The target was a GyrI-like small molecule binding domain-containing protein from Carnobacterium.

Target sequence: MKVKYTGKSYSSIRNNPFNQKGDDKVTYYDWRKVEKQFYFPTTDPYILKKPAFQYLIIKRSNPLQKESFIEEMEWVLAVSKAIKLKSNQTNKNPDYQLFPIECRWIQSDVGEQIDFQLMIRQPRFINEKLLQQAVLSKNNLTHQFFLEQPEPTLRVFCLHKGSYHTEEDCLNKMTHYCQSKGYQRVGKDYEEIYVADFRNHTPEQLKTVLSFEIEKTT

Starting minibinder sequence: MSDLEKALRIQLAAAREAQKKGEFIPKEAKKEVMELFEKLNLKDKKDVIRFAALFVQAQFNDDPEDSNRRFDHLEKAMNKLVEEKKQ

Predicted complex (target, then binder):
Amino acid sequence: MKVKYTGKSYSSIRNNPFNQKGDDKVTYYDWRKVEKQFYFPTTDPYILKKPAFQYLIIKRSNPLQKESFIEEMEWVLAVSKAIKLKSNQTNKNPDYQLFPIECRWIQSDVGEQIDFQLMIRQPRFINEKLLQQAVLSKNNLTHQFFLEQPEPTLRVFCLHKGSYHTEEDCLNKMTHYCQSKGYQRVGKDYEEIYVADFRNHTPEQLKTVLSFEIEKTT
Amino acid sequence: MSDLEKALRIQLAAAREAQKKGEFIPKEAKKEVMELFEKLNLKDKKDVIRFAALFVQAQFNDDPEDSNRRFDHLEKAMNKLVEEKKQ
Repeated sequence: MKVKYTGKSYSSIRNNPFNQKGDDKVTYYDWRKVEKQFYFPTTDPYILKKPAFQYLIIKRSNPLQKESFIEEMEWVLAVSKAIKLKSNQTNKNPDYQLFPIECRWIQSDVGEQIDFQLMIRQPRFINEKLLQQAVLSKNNLTHQFFLEQPEPTLRVFCLHKGSYHTEEDCLNKMTHYCQSKGYQRVGKDYEEIYVADFRNHTPEQLKTVLSFEIEKTT
Repeated sequence: MSDLEKALRIQLAAAREAQKKGEFIPKEAKKEVMELFEKLNLKDKKDVIRFAALFVQAQFNDDPEDSNRRFDHLEKAMNKLVEEKKQ
């Protein structure tokens, strides 16, 4: 009998995905199955409260050059994978599916570039000790990383299909939807989740999840 | 097969090899991927980042079957861009 990497899956966030008492059950948390509301929306906008998720964020010492995009993404994924490995060695933490890369697009006045942060969600049980162990396990790592747990926000989510040039249409659709529900957009920042959807769609178009913070109109 | 289609297949093969070894994509292959993006007119920073994210996530995937599906999806998406450039 093989050792299974896909042990028991966690249900929703509210089901305490890593409650390990005594005769602990081996569990595997797969966000693709249990958090579809955040990762697999439709092209129809949807309002949802985003919990205080924890994120691994890569620090950038200089403005990112185009030729460095792939390497920076490799490092944030490599460190995220190293965290998972160190977490599994503790015997207290359930195994989990690596979360996807996310980008926080930040409106910037600096030059012609839009600022952004690359981040990867981490389970709540990932702490600074595990991050430090993961970083120390990597040769030639010159980047710095930190964990951030933003406050919960009310957000609109929508699946975007296509290139950047059509992204503004999607953001406008999301904005109009929120206005019709009595909400307004907070600032101009937004988030993008790089999740591929292979079901019932042509594979030739890029699909990402867009979201931004909203608040009630006063 | 066009020169762009051949270049695409070469770079995807390099990424698949890196995945099998659990290694970073070779520096030369990363340069060639960026050149391919320029030839496909993916000059916008956001489009480059989207393709880069899909490319690297396929490579760093713990599930080999899911990795292969992601590489197949990426190849089809880039082939569509190649066909659009011909028109």

All structures and binding outcomes described here were computed, not measured.

The first trial made F24Q and V56N in the starting design, the initial template. Binder Phe24 had rested on target Glu74, Trp75 and Ala78, and binder Val56 on target Met73, Glu74 and Leu77. With both substitutions, engagement was predicted to be severely impaired. Gln24 made no steady contact, and Asn56 kept only Met73 and Leu77. Polar amides probably covered this target helix poorly, though neither substitution was tested alone.

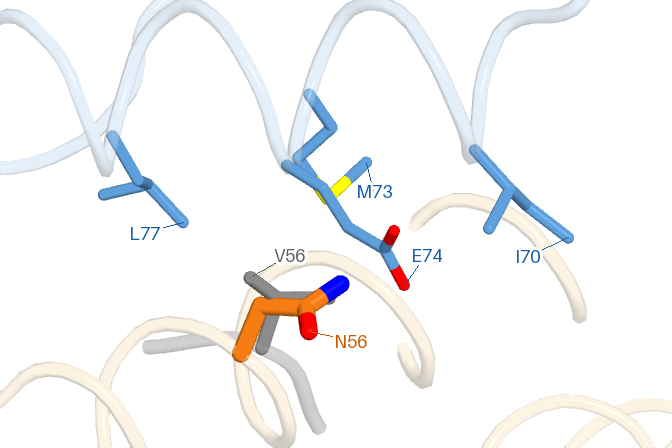
V56N beside target Met73, Glu74 and Leu77, with the old side chain gray, the new one orange and target residues blue. Dashes in these pictures mark polar contacts in a single prediction; the text follows the consensus of the predictions, so the two can differ.

The second trial, K45Y, replaced a lysine lying against target Phe69. In silico, affinity was on par with the template, which was retained. The tyrosine met target Trp105 and Ile114 instead, apparently trading one nonpolar contact for another of similar worth.

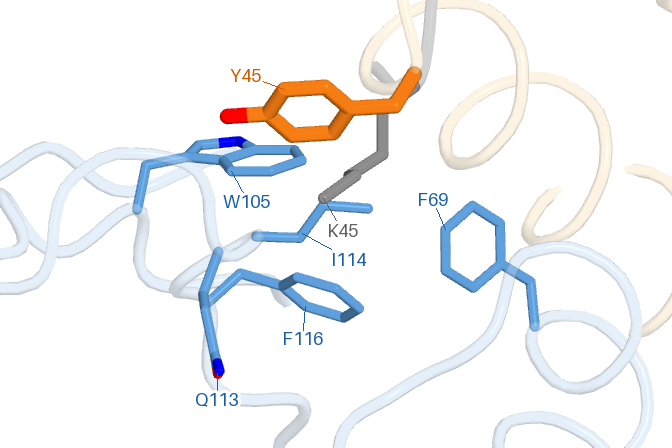
K45Y with target Phe69, Trp105 and Ile114.

The third trial combined K46Y and K76N. Binder Lys46 had touched target Trp105 and hydrogen-bonded to target Tyr190, while binder Lys76 leaned on target Pro203. Predicted affinity was reduced. Tyr46 lay against target Trp105 and Tyr164 without the hydrogen bond, and Asn76 only grazed the proline. Either loss could have been responsible.

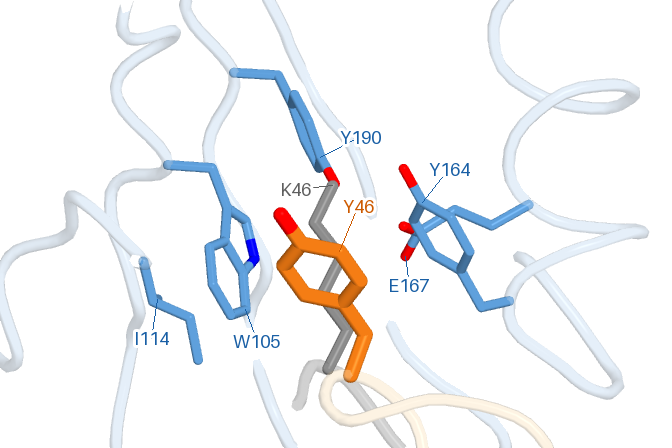
K46Y with target Trp105, Tyr164 and Tyr190.

In the fourth trial, R50N removed an arginine that formed salt bridges with target Glu167 and Glu192 and lay against target Tyr194 and Thr208. The binding prediction was a large loss. Asn50 hydrogen-bonded to Glu192 and still touched Tyr194, but the salt bridges were gone. This acidic site seemed to need a long, positively charged side chain.

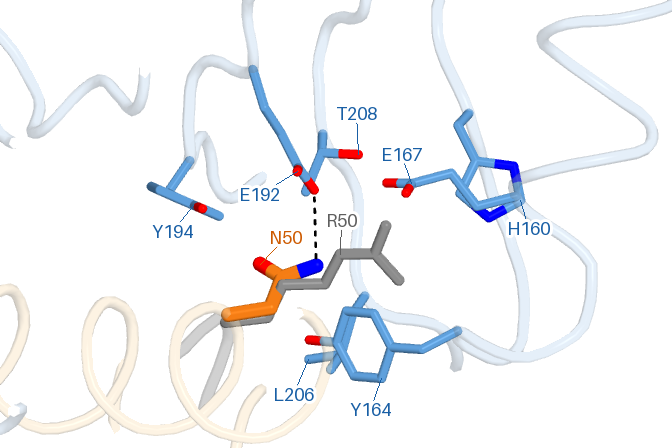
R50N with target Glu167, Glu192 and Tyr194.

The fifth trial paired F24G, removing the ring from target Glu74, Trp75 and Ala78, with A77I, where alanine had scarcely reached target Pro203 and Glu204. The computed outcome was about flat, and the template stayed. Gly24 had no stable partner, whereas Ile77 settled against target Glu204 and Leu206. The larger side chain may have offset the missing ring.

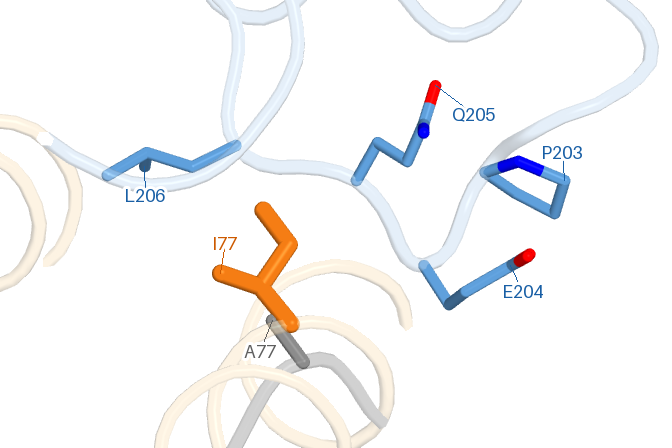
A77I with target Pro203, Glu204 and Leu206.

The sixth trial was Q57V. The glutamine had fitted against target Pro100 and Ile101 and hydrogen-bonded to the backbone of target Ile101 and Tyr194. Introducing valine lowered the expected affinity. It merely brushed target Leu77 and Ile101, and its short, nonpolar side chain could not supply those hydrogen bonds, the likely cause of the decline.

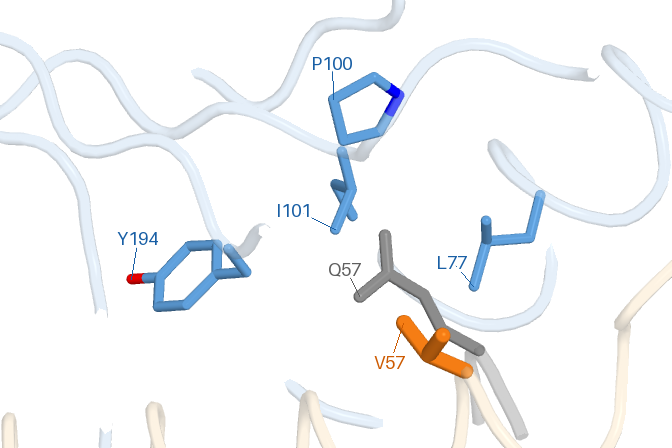
Q57V with target Leu77, Pro100, Ile101 and Tyr194.

The seventh trial joined A53L and H73R. Binder Ala53 had nestled among target Met73, Ile101 and Tyr194, and binder His73 against target Phe198 and Pro203. Modelled engagement was greatly impaired. Leu53 additionally reached target Leu118, but binder Gln57 lost its packing against Ile101, and Arg73 left the histidine's partners. Leucine may have crowded a tight site, although the arginine could equally have done the harm.

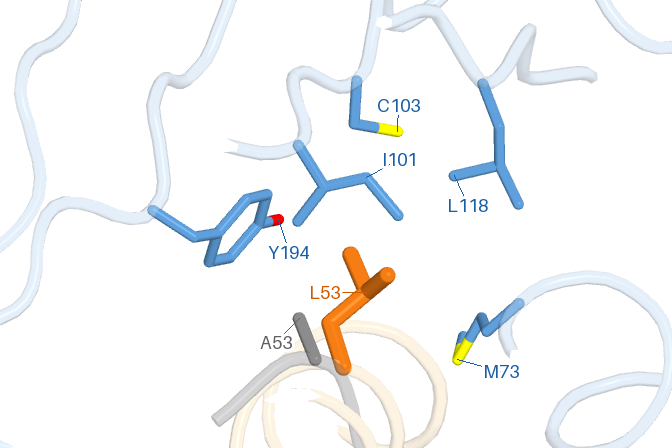
A53L with target Met73, Ile101, Leu118 and Tyr194.

The eighth trial, F24L, changed only the phenylalanine covering target Glu74, Trp75 and Ala78. In silico, affinity declined relative to the template. Leucine found no lasting contact, like glutamine and glycine before it. Hydrophobicity alone seemed insufficient without the ring's reach and flat face.

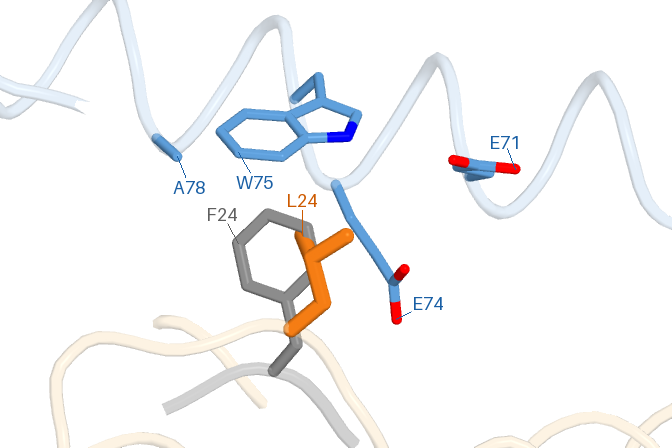
F24L with target Glu74, Trp75 and Ala78.

The ninth trial coupled Q57V with K76H, replacing the glutamine bonded to the target backbone and the lysine beside target Pro203. Affinity was predicted to be reduced. Val57 hardly met the target, His76 held no steady contact, and binder Arg50 lost its salt bridge to target Glu167. The result resembled Q57V alone, suggesting that histidine offered no rescue.

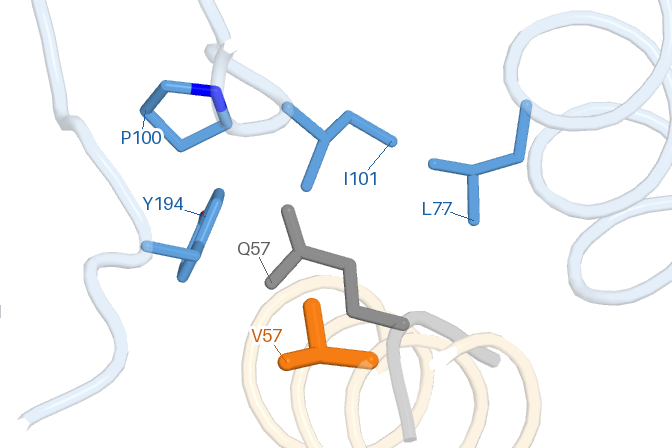
Q57V with target Pro100, Ile101 and Tyr194.

In the tenth trial, Q57R replaced the same glutamine, partner to target Pro100, Ile101 and Tyr194. The computed binding call was a heavy loss. Arginine only skimmed target Leu77, Gln97 and Leu98 and made neither backbone bond. Taken with valine, this implied that the site favored an amide at glutamine's length.

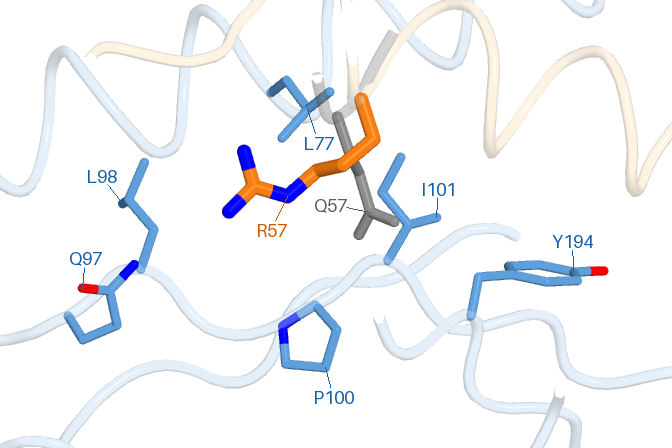
Q57R with target Leu77, Gln97, Leu98 and Ile101.

The eleventh trial, F60V, shortened a binder loop residue that lay across target Glu74, Leu77 and Ala78. The computed outcome was positive for binding, and the variant became the template. Valine kept Glu74 and Leu77, while binder Lys30 gained packing against target Glu74 and binder Lys76 against target Glu204. Other contacts lapsed, so the cause was unclear, but less bulk may have let the binder seat better.

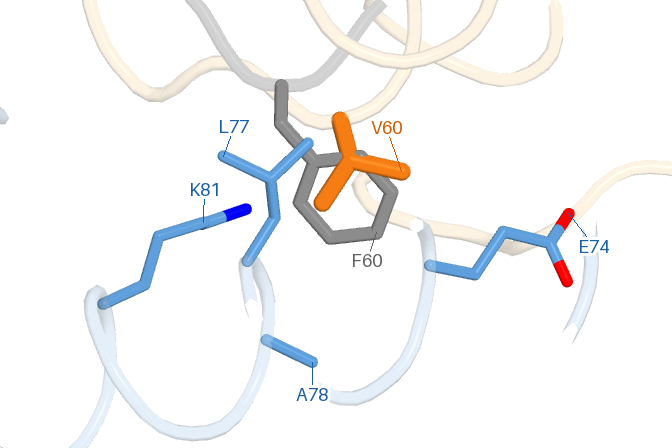
F60V with target Glu74, Leu77 and Ala78.

The twelfth trial made V60Y and R69E. Binder Val60 had touched target Glu74 and Leu77, and binder Arg69 had rested on target Phe198, near the like charge of target Arg32. Introducing the pair sharply lowered predicted affinity. Tyr60 kept valine's partners, while Glu69 nearly lost Phe198. Renewed bulk at position 60 or the weakened Phe198 contact may have outweighed any relief of repulsion.

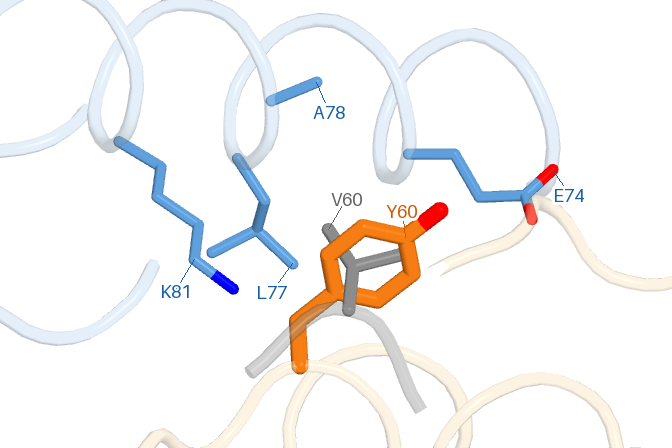
V60Y with target Glu74, Leu77 and Ala78.

The thirteenth trial, K30A, truncated a lysine that ran along target Ile70 and formed a salt bridge with target Glu74. Engagement was expected to be impaired. Alanine scarcely reached either residue, and binder Phe24 lost target Trp75 and Ala78. Lysine probably contributed both its hydrocarbon stem and its charged tip.

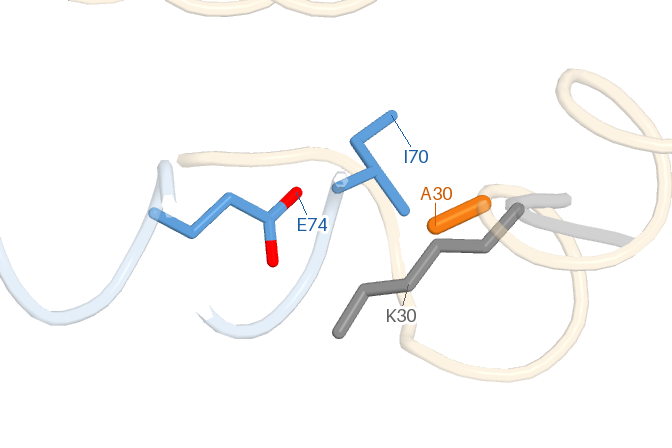
K30A with target Ile70 and Glu74.

The fourteenth trial combined K46R and H73E. In this template, binder Lys46 had contacted target Trp105, Tyr164 and Tyr190 and formed a salt bridge with target Glu167. Binder His73 had hydrogen-bonded to the backbone of target Pro203 and Gln205. In silico, affinity fell far below the template's. Arg46 kept the aromatic partners but not the salt bridge, and Glu73 touched Pro203 without the backbone bonds. Either set of lost polar contacts might have accounted for the fall.

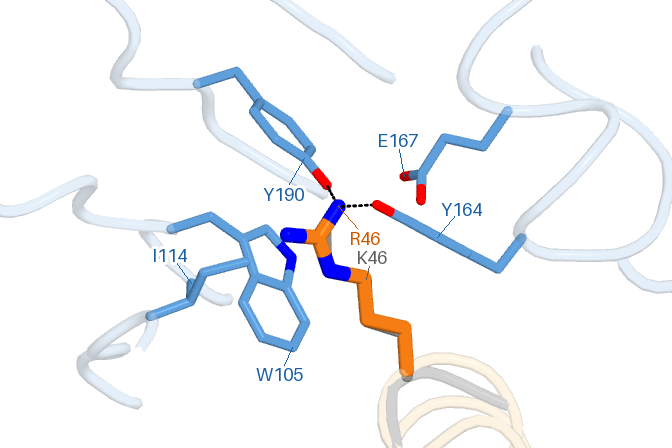
K46R with target Trp105, Tyr164, Glu167 and Tyr190.

The fifteenth trial paired L54Q and N61D. Binder Leu54 had only grazed target Leu206, as binder Asn61 had target Lys81. Predicted affinity improved, and both substitutions joined F60V in the template. Gln54 fitted against target Tyr194 and Leu206 and hydrogen-bonded to the backbone of target Lys207, while Asp61 formed a salt bridge with Lys81. Both marginal contacts had become specific polar ones, and either or both could have supplied the gain.

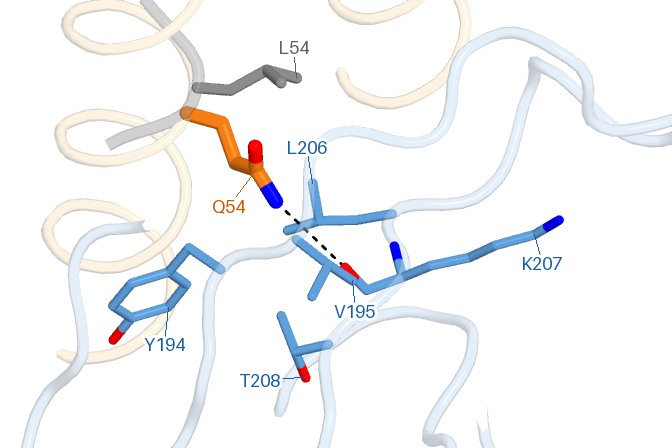
L54Q with target Tyr194, Leu206 and Lys207.

The sixteenth trial made I49V and V60F. Binder Ile49 had sat among target Phe69, Trp105, Ile114 and Phe116, whereas binder Val60 now had no regular partner. The binding prediction was a large loss. Val49 no longer reached Ile114, and Phe60 returned to target Glu74, Leu77 and Ala78. The ring had already fared worse than valine, and a less well filled hydrophobic pocket may have added to the cost.

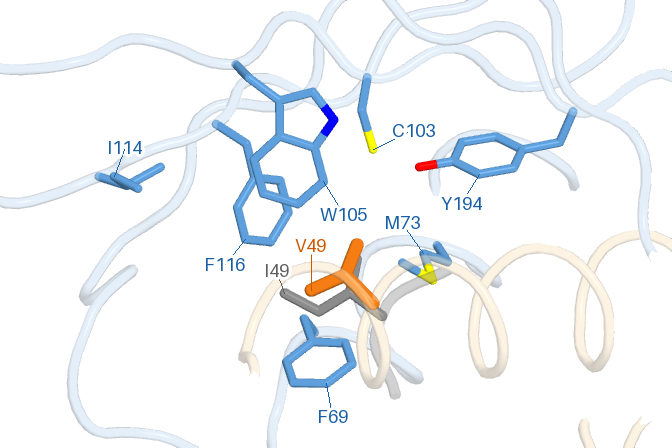
I49V with target Phe69, Trp105, Ile114 and Phe116.

The seventeenth trial brought together K30A and D44S. Binder Lys30 had lain along target Ser68 and Ile70, with salt bridges to target Glu71 and Glu74, while binder Asp44 just brushed target His165. The computed outcome was strongly negative for binding. Neither new residue held a contact, and the binder shifted on the target. Losing the lysine probably mattered, as it had alone, but the serine's share was unresolved.

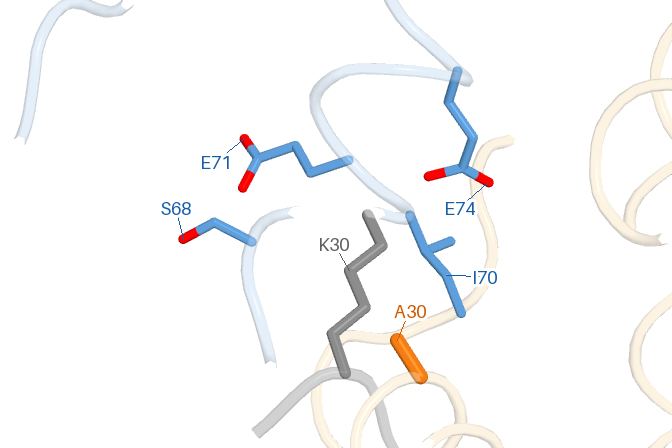
K30A with target Ser68, Ile70, Glu71 and Glu74.

The best design overall carried F60V, L54Q and N61D, and was predicted to bind far better than the starting design.

Final sequence: MSDLEKALRIQLAAAREAQKKGEFIPKEAKKEVMELFEKLNLKDKKDVIRFAAQFVQAQVDDDPEDSNRRFDHLEKAMNKLVEEKKQ

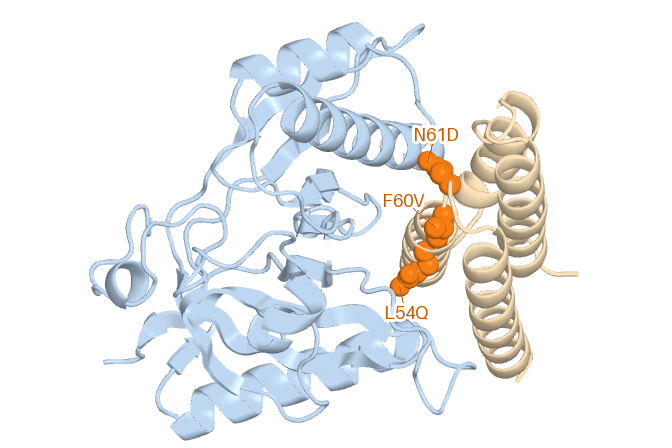
The final complex, with the target pale blue, the binder pale orange and the side chains changed by L54Q, F60V and N61D as orange spheres.

The predictions favored an interface centered on the binder's third helix. There, a long cation, Arg50, met target Glu167 and Glu192, and the amide of Gln57 bonded to the target backbone. At the flank, they favored aromatic Phe24 over target Trp75 and Ala78, Lys30 beside target Glu71 and Glu74, and compact valine at position 60. Paired substitutions gave less certain support to hydrophobic Ile49, small Ala53, nonpolar Val56, hydrogen-bonding Lys46 and Gln54, His73 near target Pro203, and acidic Asp61 opposite target Lys81.

The predictions argued against removing the positive side chains at binder positions 30 and 50, replacing Gln57, giving up the ring at 24 without compensation, or placing an aromatic ring at 60. Added contact was no assurance of better predicted binding, which seemed to depend more on matching each side chain's size, charge and hydrogen bonding to its patch of the target.